Our target was a CobE/GbiG C-terminal domain-containing protein from Acetobacter: MIVVGMGWRSTALAGSAQELLARSLCMVGVQAPDYIAVPDFKRGDDMPHLLARTWGAELLWIGRAQLQQVQPGCHTASATVMRYVGVASVAEACALAGAGEGAQLCLPRQILCGVTCAVARGDRT

Our starting design was a 75-residue minibinder: GNGFVKDKVREFLRDEGLSGDEAVYRAFTELYEPMYRDYRKEYKEELSEEQIKESFESDVDDLKNYLLDEYRRAQ

Backbone model:
Amino acid sequence: MIVVGMGWRSTALAGSAQELLARSLCMVGVQAPDYIAVPDFKRGDDMPHLLARTWGAELLWIGRAQLQQVQPGCHTASATVMRYVGVASVAEACALAGAGEGAQLCLPRQILCGVTCAVARGDRT
Amino acid sequence: GNGFVKDKVREFLRDEGLSGDEAVYRAFTELYEPMYRDYRKEYKEELSEEQIKESFESDVDDLKNYLLDEYRRAQ
Repeated sequence: MIVVGMGWRSTALAGSAQELLARSLCMVGVQAPDYIAVPDFKRGDDMPHLLARTWGAELLWIGRAQLQQVQPGCHTASATVMRYVGVASVAEACALAGAGEGAQLCLPRQILCGVTCAVARGDRT
Repeated sequence: GNGFVKDKVREFLRDEGLSGDEAVYRAFTELYEPMYRDYRKEYKEELSEEQIKESFESDVDDLKNYLLDEYRRAQ
């Protein structure tokens, strides 16, 4: 099971999100994710729905508690950022939370024009 | 709360009547330099100065967006 986790600024362009997602999937050697995991505070944004339709993926809406819970498993999470903010990653946390228990991060955070992306592999079935 | 930035945001919301957006932007502005200084110490043995700055800016951007939404929902 392949889960793409994403974060983005409110002004980020759909084209940038599409390009970063495509580039990230290429880097991990897969053609499409099973799921696209995004923060649940983005429910009003059209971008997750556009991405899901483009890639044939199912959306997972990740809550704040889940984002916080998976922070220790984020491989590129800064201890400094964790100390100052209490959350070190959005994209990696979304990917890991969506992939479930036993998730492994296949691609650490990637960045393009206000969009972030990470990929996790889960063995949940 | 959880962390210096969130503490500062709560102070601005409580004491100055700012919007959530304004409070978040001000908290990150005030804590930017001490946080970057500590971030540089964390990565100085692994990354170049240019890489550290780029990585830090990306982390800050992600988390600024996270906090902006948290406080927009509270309004």

The site centred on the target's Ser78 to Val87 stretch, offering hydroxyls, backbone groups and the hydrophobic surfaces of Val81, Tyr84 and Val85. Binder helices 1 and 2 met this stretch, while helix 3 also reached target Phe41, Arg9, Arg64 and Arg109. All structures and effects on binding were computed, with nothing measured. Each candidate carried substitutions in the best binder so far, the baseline.

We began with p.Glu42Tyr in helix 2, where the glutamate hydrogen-bonded to target Ser78, Thr80 and the backbone of Ala79 and Thr80. Predicted affinity decreased. The binder could not be placed reliably, perhaps because a phenol could not reproduce the carboxylate's hydrogen bonds.

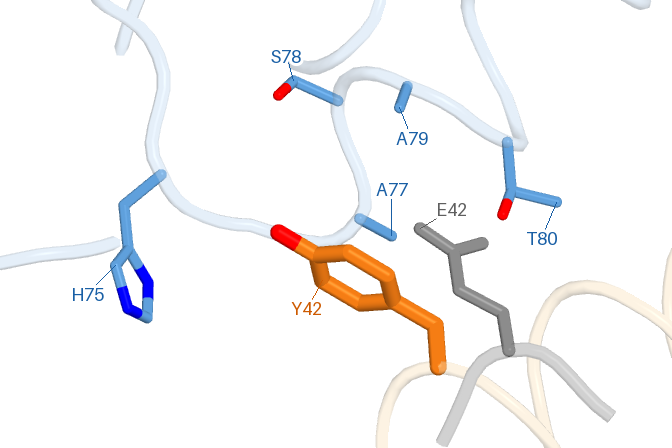
Here is p.Glu42Tyr near target Ser78 to Thr80, with the old side chain gray, the new orange and target residues blue. In every panel, a dashed line is a polar contact in that particular model; the discussion ignores those that don't recur across predictions.

Next came p.Pro34Val with p.Leu67Met. The proline grazed target Tyr84, and the leucine rested against target Val85. This candidate ranked about level with the baseline and was not kept. The valine leaned on Tyr84 while the methionine only brushed Val85, so small gains and losses may have cancelled.

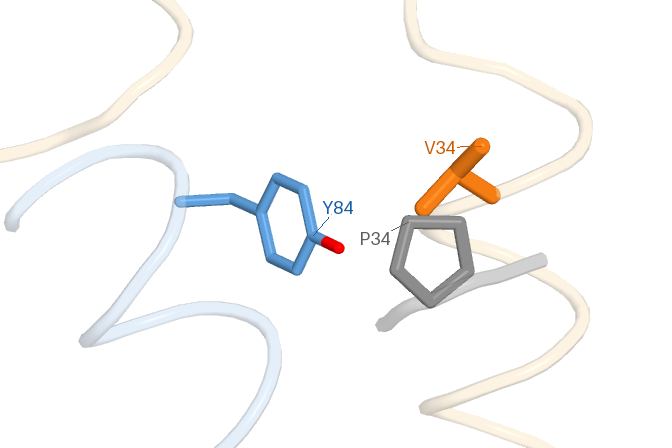
The substitution p.Pro34Val appears beside target Tyr84.

Another candidate combined p.Val5Arg and p.Asp38Gln. Both original residues lay against target Tyr84, the valine bonding backbone to backbone, and the aspartate also formed a salt bridge with target Arg83. The modelled interaction got much weaker. No dependable arrangement emerged, and either change could have disturbed the fit around Tyr84.

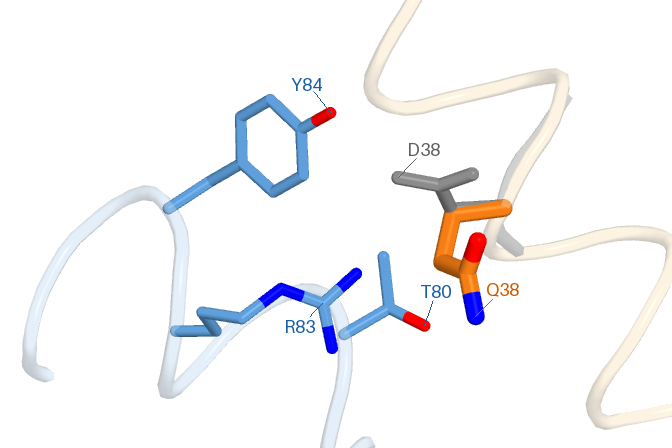
Overlaid on the earlier pose, p.Asp38Gln is shown with target Thr80, Arg83 and Tyr84.

Near the binder's ends came p.Asn2Tyr and p.Arg73Lys. The loop asparagine skimmed target Val85 and Gly86; the arginine paired with target Asp40 but sat near the similarly charged target Arg64. Predicted affinity was essentially unchanged, and the baseline stayed. The tyrosine found no lasting partner, and the lysine presumably preserved the repulsion.

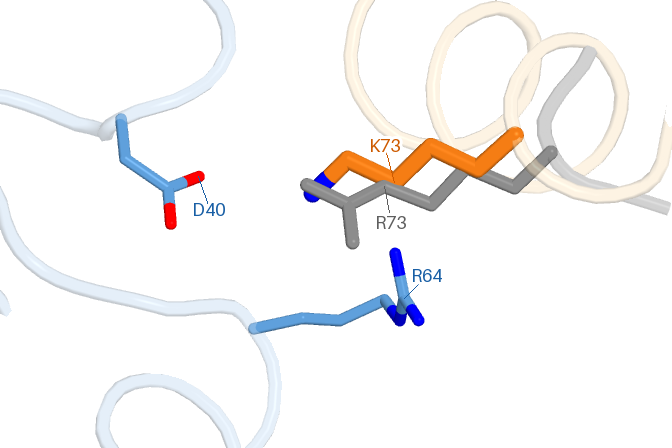
Target Asp40 and Arg64 accompany p.Arg73Lys, with the old binder overlaid on the new pose.

With p.Glu42Trp, an indole replaced the carboxylate that bonded to target Ser78 through Thr80. It scored below the baseline. Its placement was uncertain, and a bulky ring probably suited this polar spot poorly.

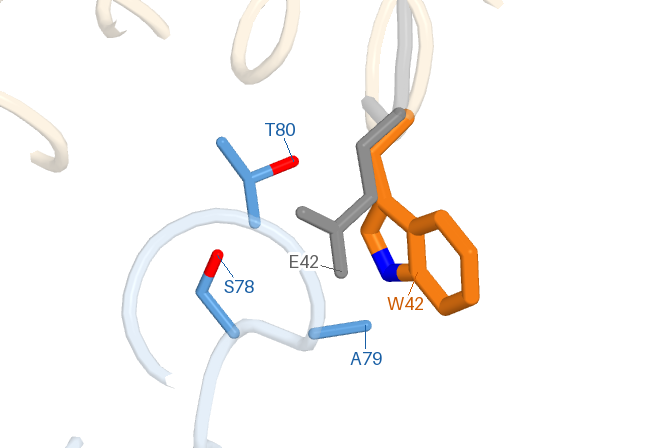
This overlay on the earlier pose shows p.Glu42Trp at target Ser78, Ala79 and Thr80.

Then p.Glu42Arg reversed the charge facing those same target hydroxyls and backbone groups. The candidate ranked lower, with no clear binding geometry. Arginine donates hydrogen bonds, so all three replacements suggested a need for a good acceptor here.

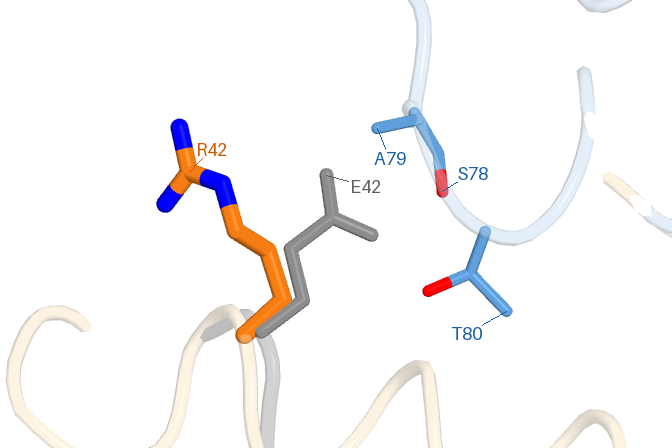
Target Ser78 to Thr80 are drawn with p.Glu42Arg, laid onto the earlier pose.

The pair p.Asp38Arg and p.Asp62His changed one aspartate engaging target Thr80, Arg83 and Tyr84, and another just reaching target Val90. Predicted affinity fell sharply, and the complex was poorly defined. An arginine facing Arg83 may have been repelled, although the histidine could also have contributed.

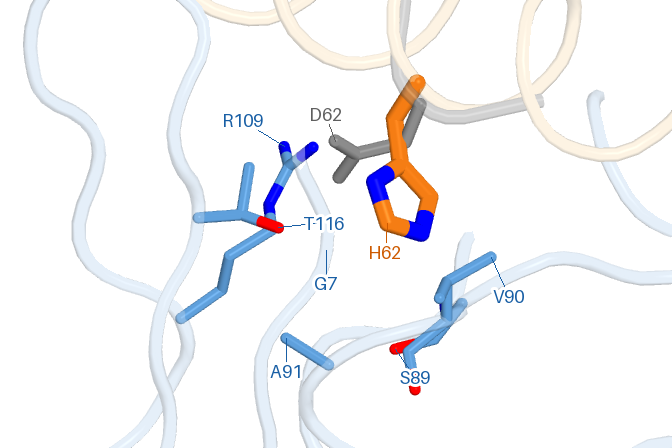
On the earlier pose, p.Asp62His appears among target Gly7, Val90 and Arg109.

In helix 3, p.Ser58Asn replaced a serine with no consistent target partner. The modelled interaction got much stronger, and this became the baseline. The asparagine nestled against target Arg9, Gly114 and Thr116, while binder Glu54 gained contact with target Ile111, and binder Asp62 with target Gly7. The longer, neutral side chain apparently filled a gap that serine could not span.

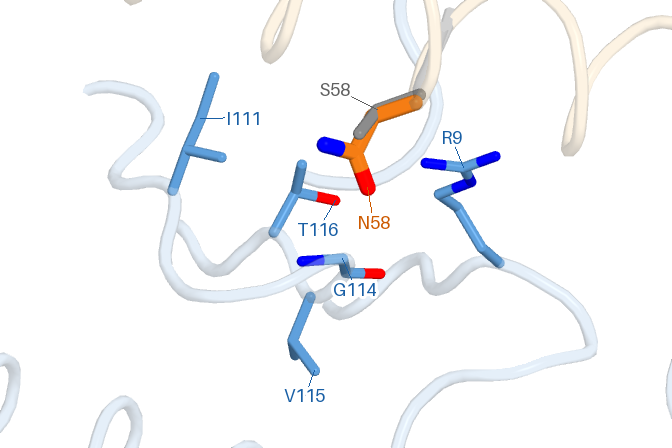
Target Arg9, Gly114 and Thr116 surround p.Ser58Asn, with the old binder superposed on the new pose.

On that background came p.Ser55Asp and p.Leu63Trp. The serine hydrogen-bonded to target Arg109, and the leucine lay among target Val81, Val85, Val87 and Ala88. This candidate scored far below the baseline. The aspartate traded the Arg109 bond for contact with target Ile111, while the tryptophan reached further, to target Ser89 and Val90. Crowding or the lost bond may have outweighed that extra contact.

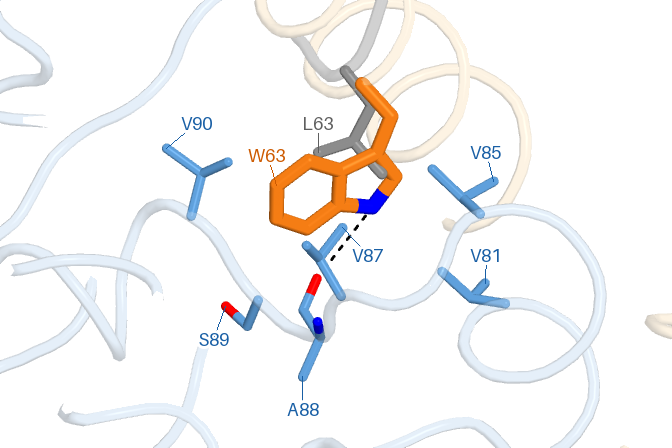
Here p.Leu63Trp is drawn with target Val81, Val85, Val87 and Val90.

In helix 1, p.Phe4Pro replaced a residue that lay against target Arg83 and Tyr84 and bonded to the latter's backbone. Predicted affinity decreased. Proline still touched Tyr84, but the backbone bond was gone, plausibly because proline has no amide hydrogen; losing the aromatic ring may also have mattered.

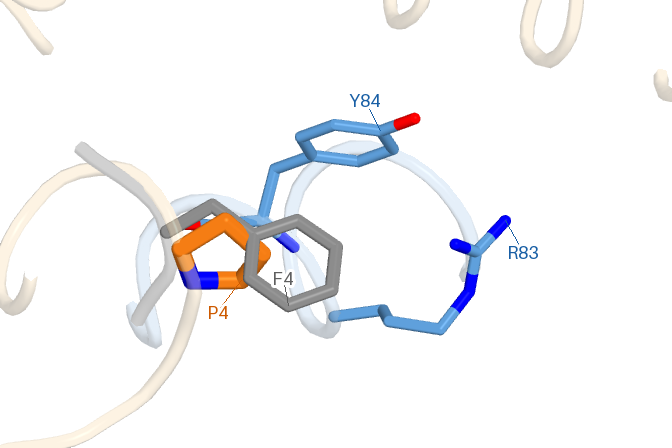
Target Arg83 and Tyr84 appear beside p.Phe4Pro.

The substitution p.Asp38Glu lengthened an aspartate that, in this baseline, hydrogen-bonded to target Tyr84. It ranked far lower. The glutamate kept that bond and added a salt bridge to target Arg83, yet binder Asp61 and Asp62 lost their bonds to the target backbone at Ser10 and Trp8. Extra length here may have shifted the binder at helix 3's expense.

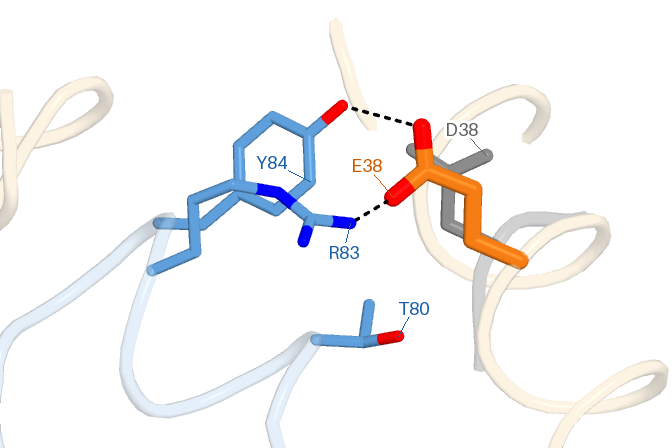
This view shows p.Asp38Glu with target Thr80, Arg83 and Tyr84.

Next were p.Tyr39Ser and p.Ser55Tyr. The original tyrosine covered target Ser78, Thr80 and Val81, and the original serine bonded to target Arg109. The modelled interaction weakened greatly, leaving the binder's position unresolved. A cavity at one position, excess bulk at the other, or both could have been responsible.

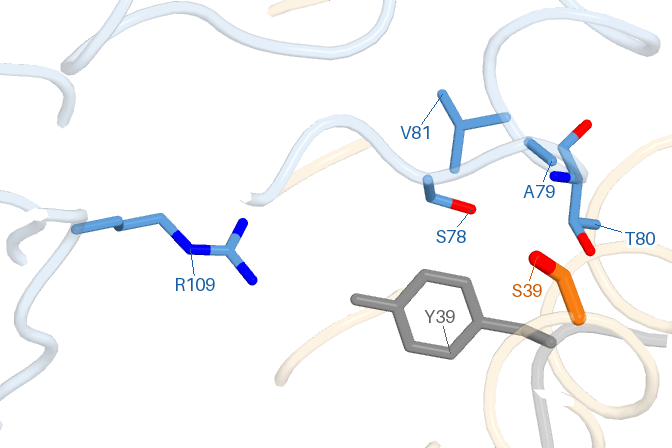
Laid onto the earlier pose, p.Tyr39Ser faces target Ser78, Thr80 and Val81.

The combination of p.Pro34Leu and p.Asp59Tyr replaced the proline at the edge of target Tyr84 and an aspartate paired with target Arg109. Predicted affinity dropped steeply. No trustworthy pose emerged; losing the salt bridge was a plausible cause, though it was not tested alone.

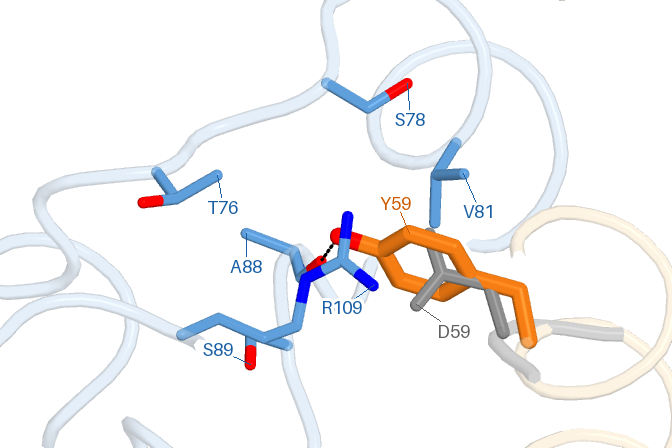
Target Val81, Ser89 and Arg109 are shown around p.Asp59Tyr.

Then came p.Met35Ile with p.Asn58Asp. The methionine touched target Tyr84, and the asparagine target Arg9, Gly114 and Thr116. The pair scored far below the baseline. Isoleucine retained the Tyr84 contact, whereas aspartate formed a salt bridge with Arg9 but left the other partners. That niche may have preferred a neutral amide, although isoleucine's branching could also have strained helix 2.

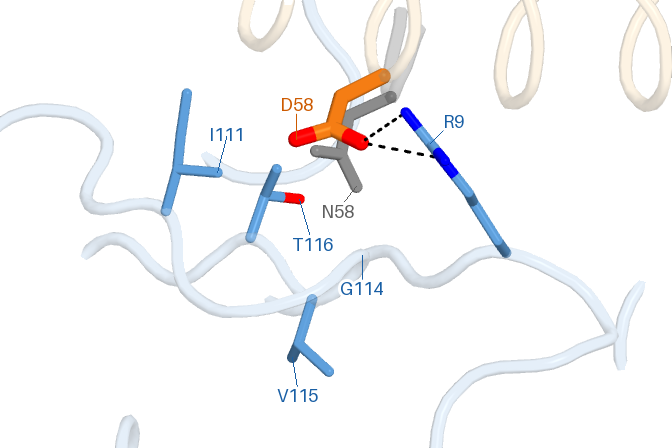
Here p.Asn58Asp sits by target Arg9, Gly114 and Thr116.

Another candidate joined p.Glu42Arg to p.Asp62Gly. The glutamate held target Ser78 through Thr80; the aspartate now touched target Gly7 and Val90 and bonded to target Lys42 and the Trp8 backbone. It ranked much lower and could not be positioned with confidence, probably because polar anchors on two helices disappeared together.

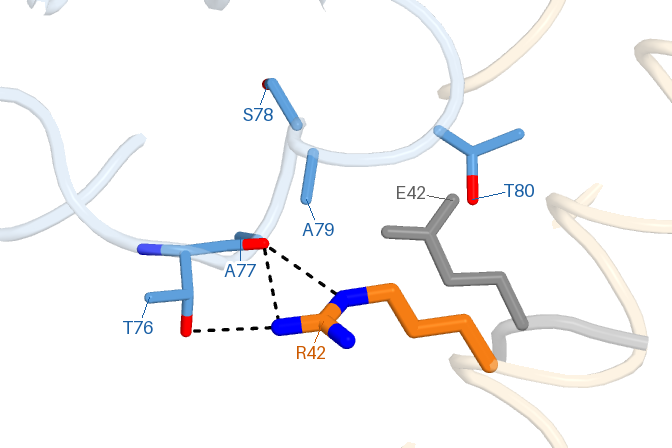
The substitution p.Glu42Arg is seen with target Thr76 to Thr80.

Further along helix 3 were p.Tyr66Trp and p.Asp69Glu. The tyrosine lay among target Phe41, Arg64, Leu67 and Val87 and bonded to target Gln68; the aspartate met Phe41 and paired with Arg64. Predicted affinity decreased greatly. The geometry was uncertain, but the larger side chains may have overfilled this patch.

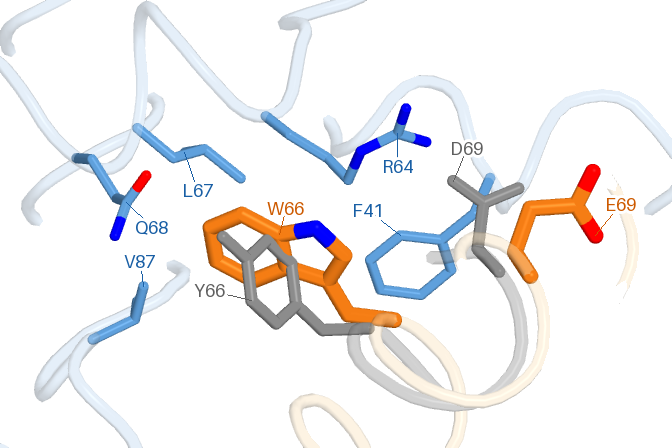
Both p.Tyr66Trp and p.Asp69Glu appear with target Phe41, Arg64 and Gln68.

With p.Thr29Asp and p.Arg73Glu, acids replaced a threonine lacking stable target contact and the arginine near target Asp40 and Arg64. Predicted affinity increased, and both were carried forward. Neither new residue touched the target consistently, so direct contacts did not explain the gain. Relief of repulsion from Arg64 was one possibility, consistent with lysine's earlier lack of effect.

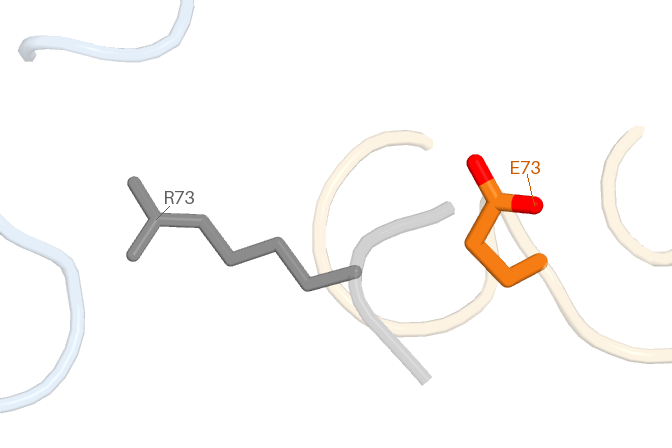
Here is p.Arg73Glu, the old binder overlaid on the new pose, with no target residue near enough to draw.

Back in helix 1, p.Phe4Thr removed the ring resting on target Arg83 and Tyr84. The modelled interaction got far weaker. Threonine scarcely reached either, the backbone bond vanished, and binder Val5 no longer lay against Tyr84. Together with the proline result, this suggested that the ring helped seat the helix.

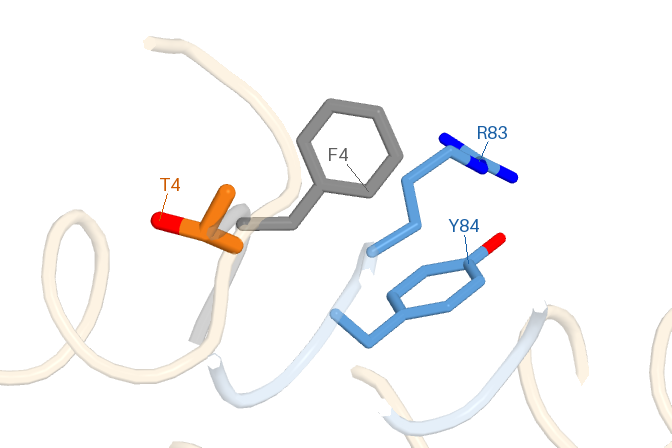
This close-up shows p.Phe4Thr beside target Arg83 and Tyr84.

The pair p.Lys6Arg and p.Leu63Gly changed a lysine that brushed target Tyr84 and Val85, and the leucine contacting target Val81, Val85, Val87 and Ala88. The candidate ranked higher and became the baseline. Arginine hydrogen-bonded to the Val85 backbone, glycine hardly met the target, and binder Glu73 gained a salt bridge to target Arg64. The new bonds, or a closer approach without the leucine, may have helped; neither substitution was tested alone.

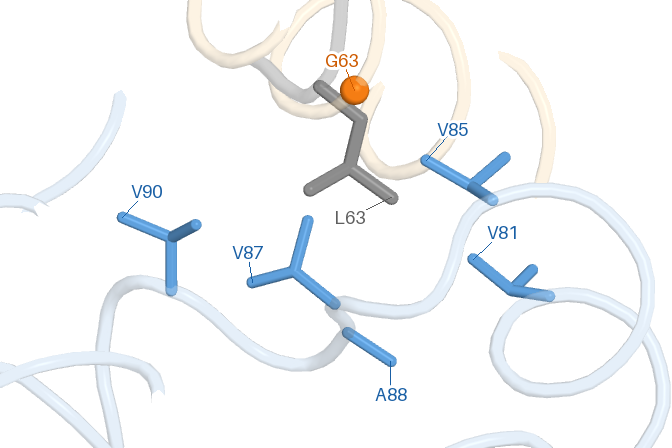
Target Val81, Val85 and Val87 are drawn around p.Leu63Gly.

That candidate was the best overall, ranking far above the start and carrying p.Lys6Arg, p.Thr29Asp, p.Ser58Asn, p.Leu63Gly and p.Arg73Glu: GNGFVRDKVREFLRDEGLSGDEAVYRAFDELYEPMYRDYRKEYKEELSEEQIKESFENDVDDGKNYLLDEYREAQ

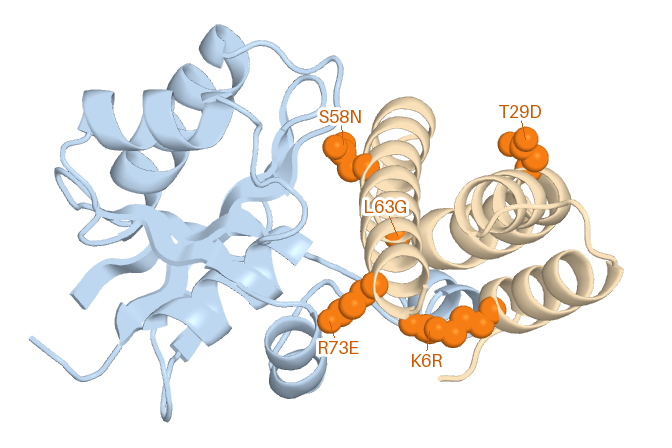
The final complex shows the target in pale blue, the binder in pale orange and the changed side chains as orange spheres.

So what did this target want? Around target Tyr84, the predictions favored an aromatic ring at binder position 4 and a short acid at 38. Against target Ser78 to Val81, they favored binder Tyr39 and the hydrogen-bond-accepting Glu42. On helix 3, the clearest gain came from a neutral amide at 58. With less certainty, since these changed in pairs, they favored binder Ser55 and Asp59 at target Arg109, binder Tyr66 and acids at 69 and 73 near target Arg64, and binder Arg6 together with Gly63.

The predictions argued against aromatic or positive residues at binder position 42, lengthening 38 or shrinking 4, and, more tentatively, against added bulk at 63 or 66. Here, an extra local contact often seemed to matter less than keeping all three helices seated together.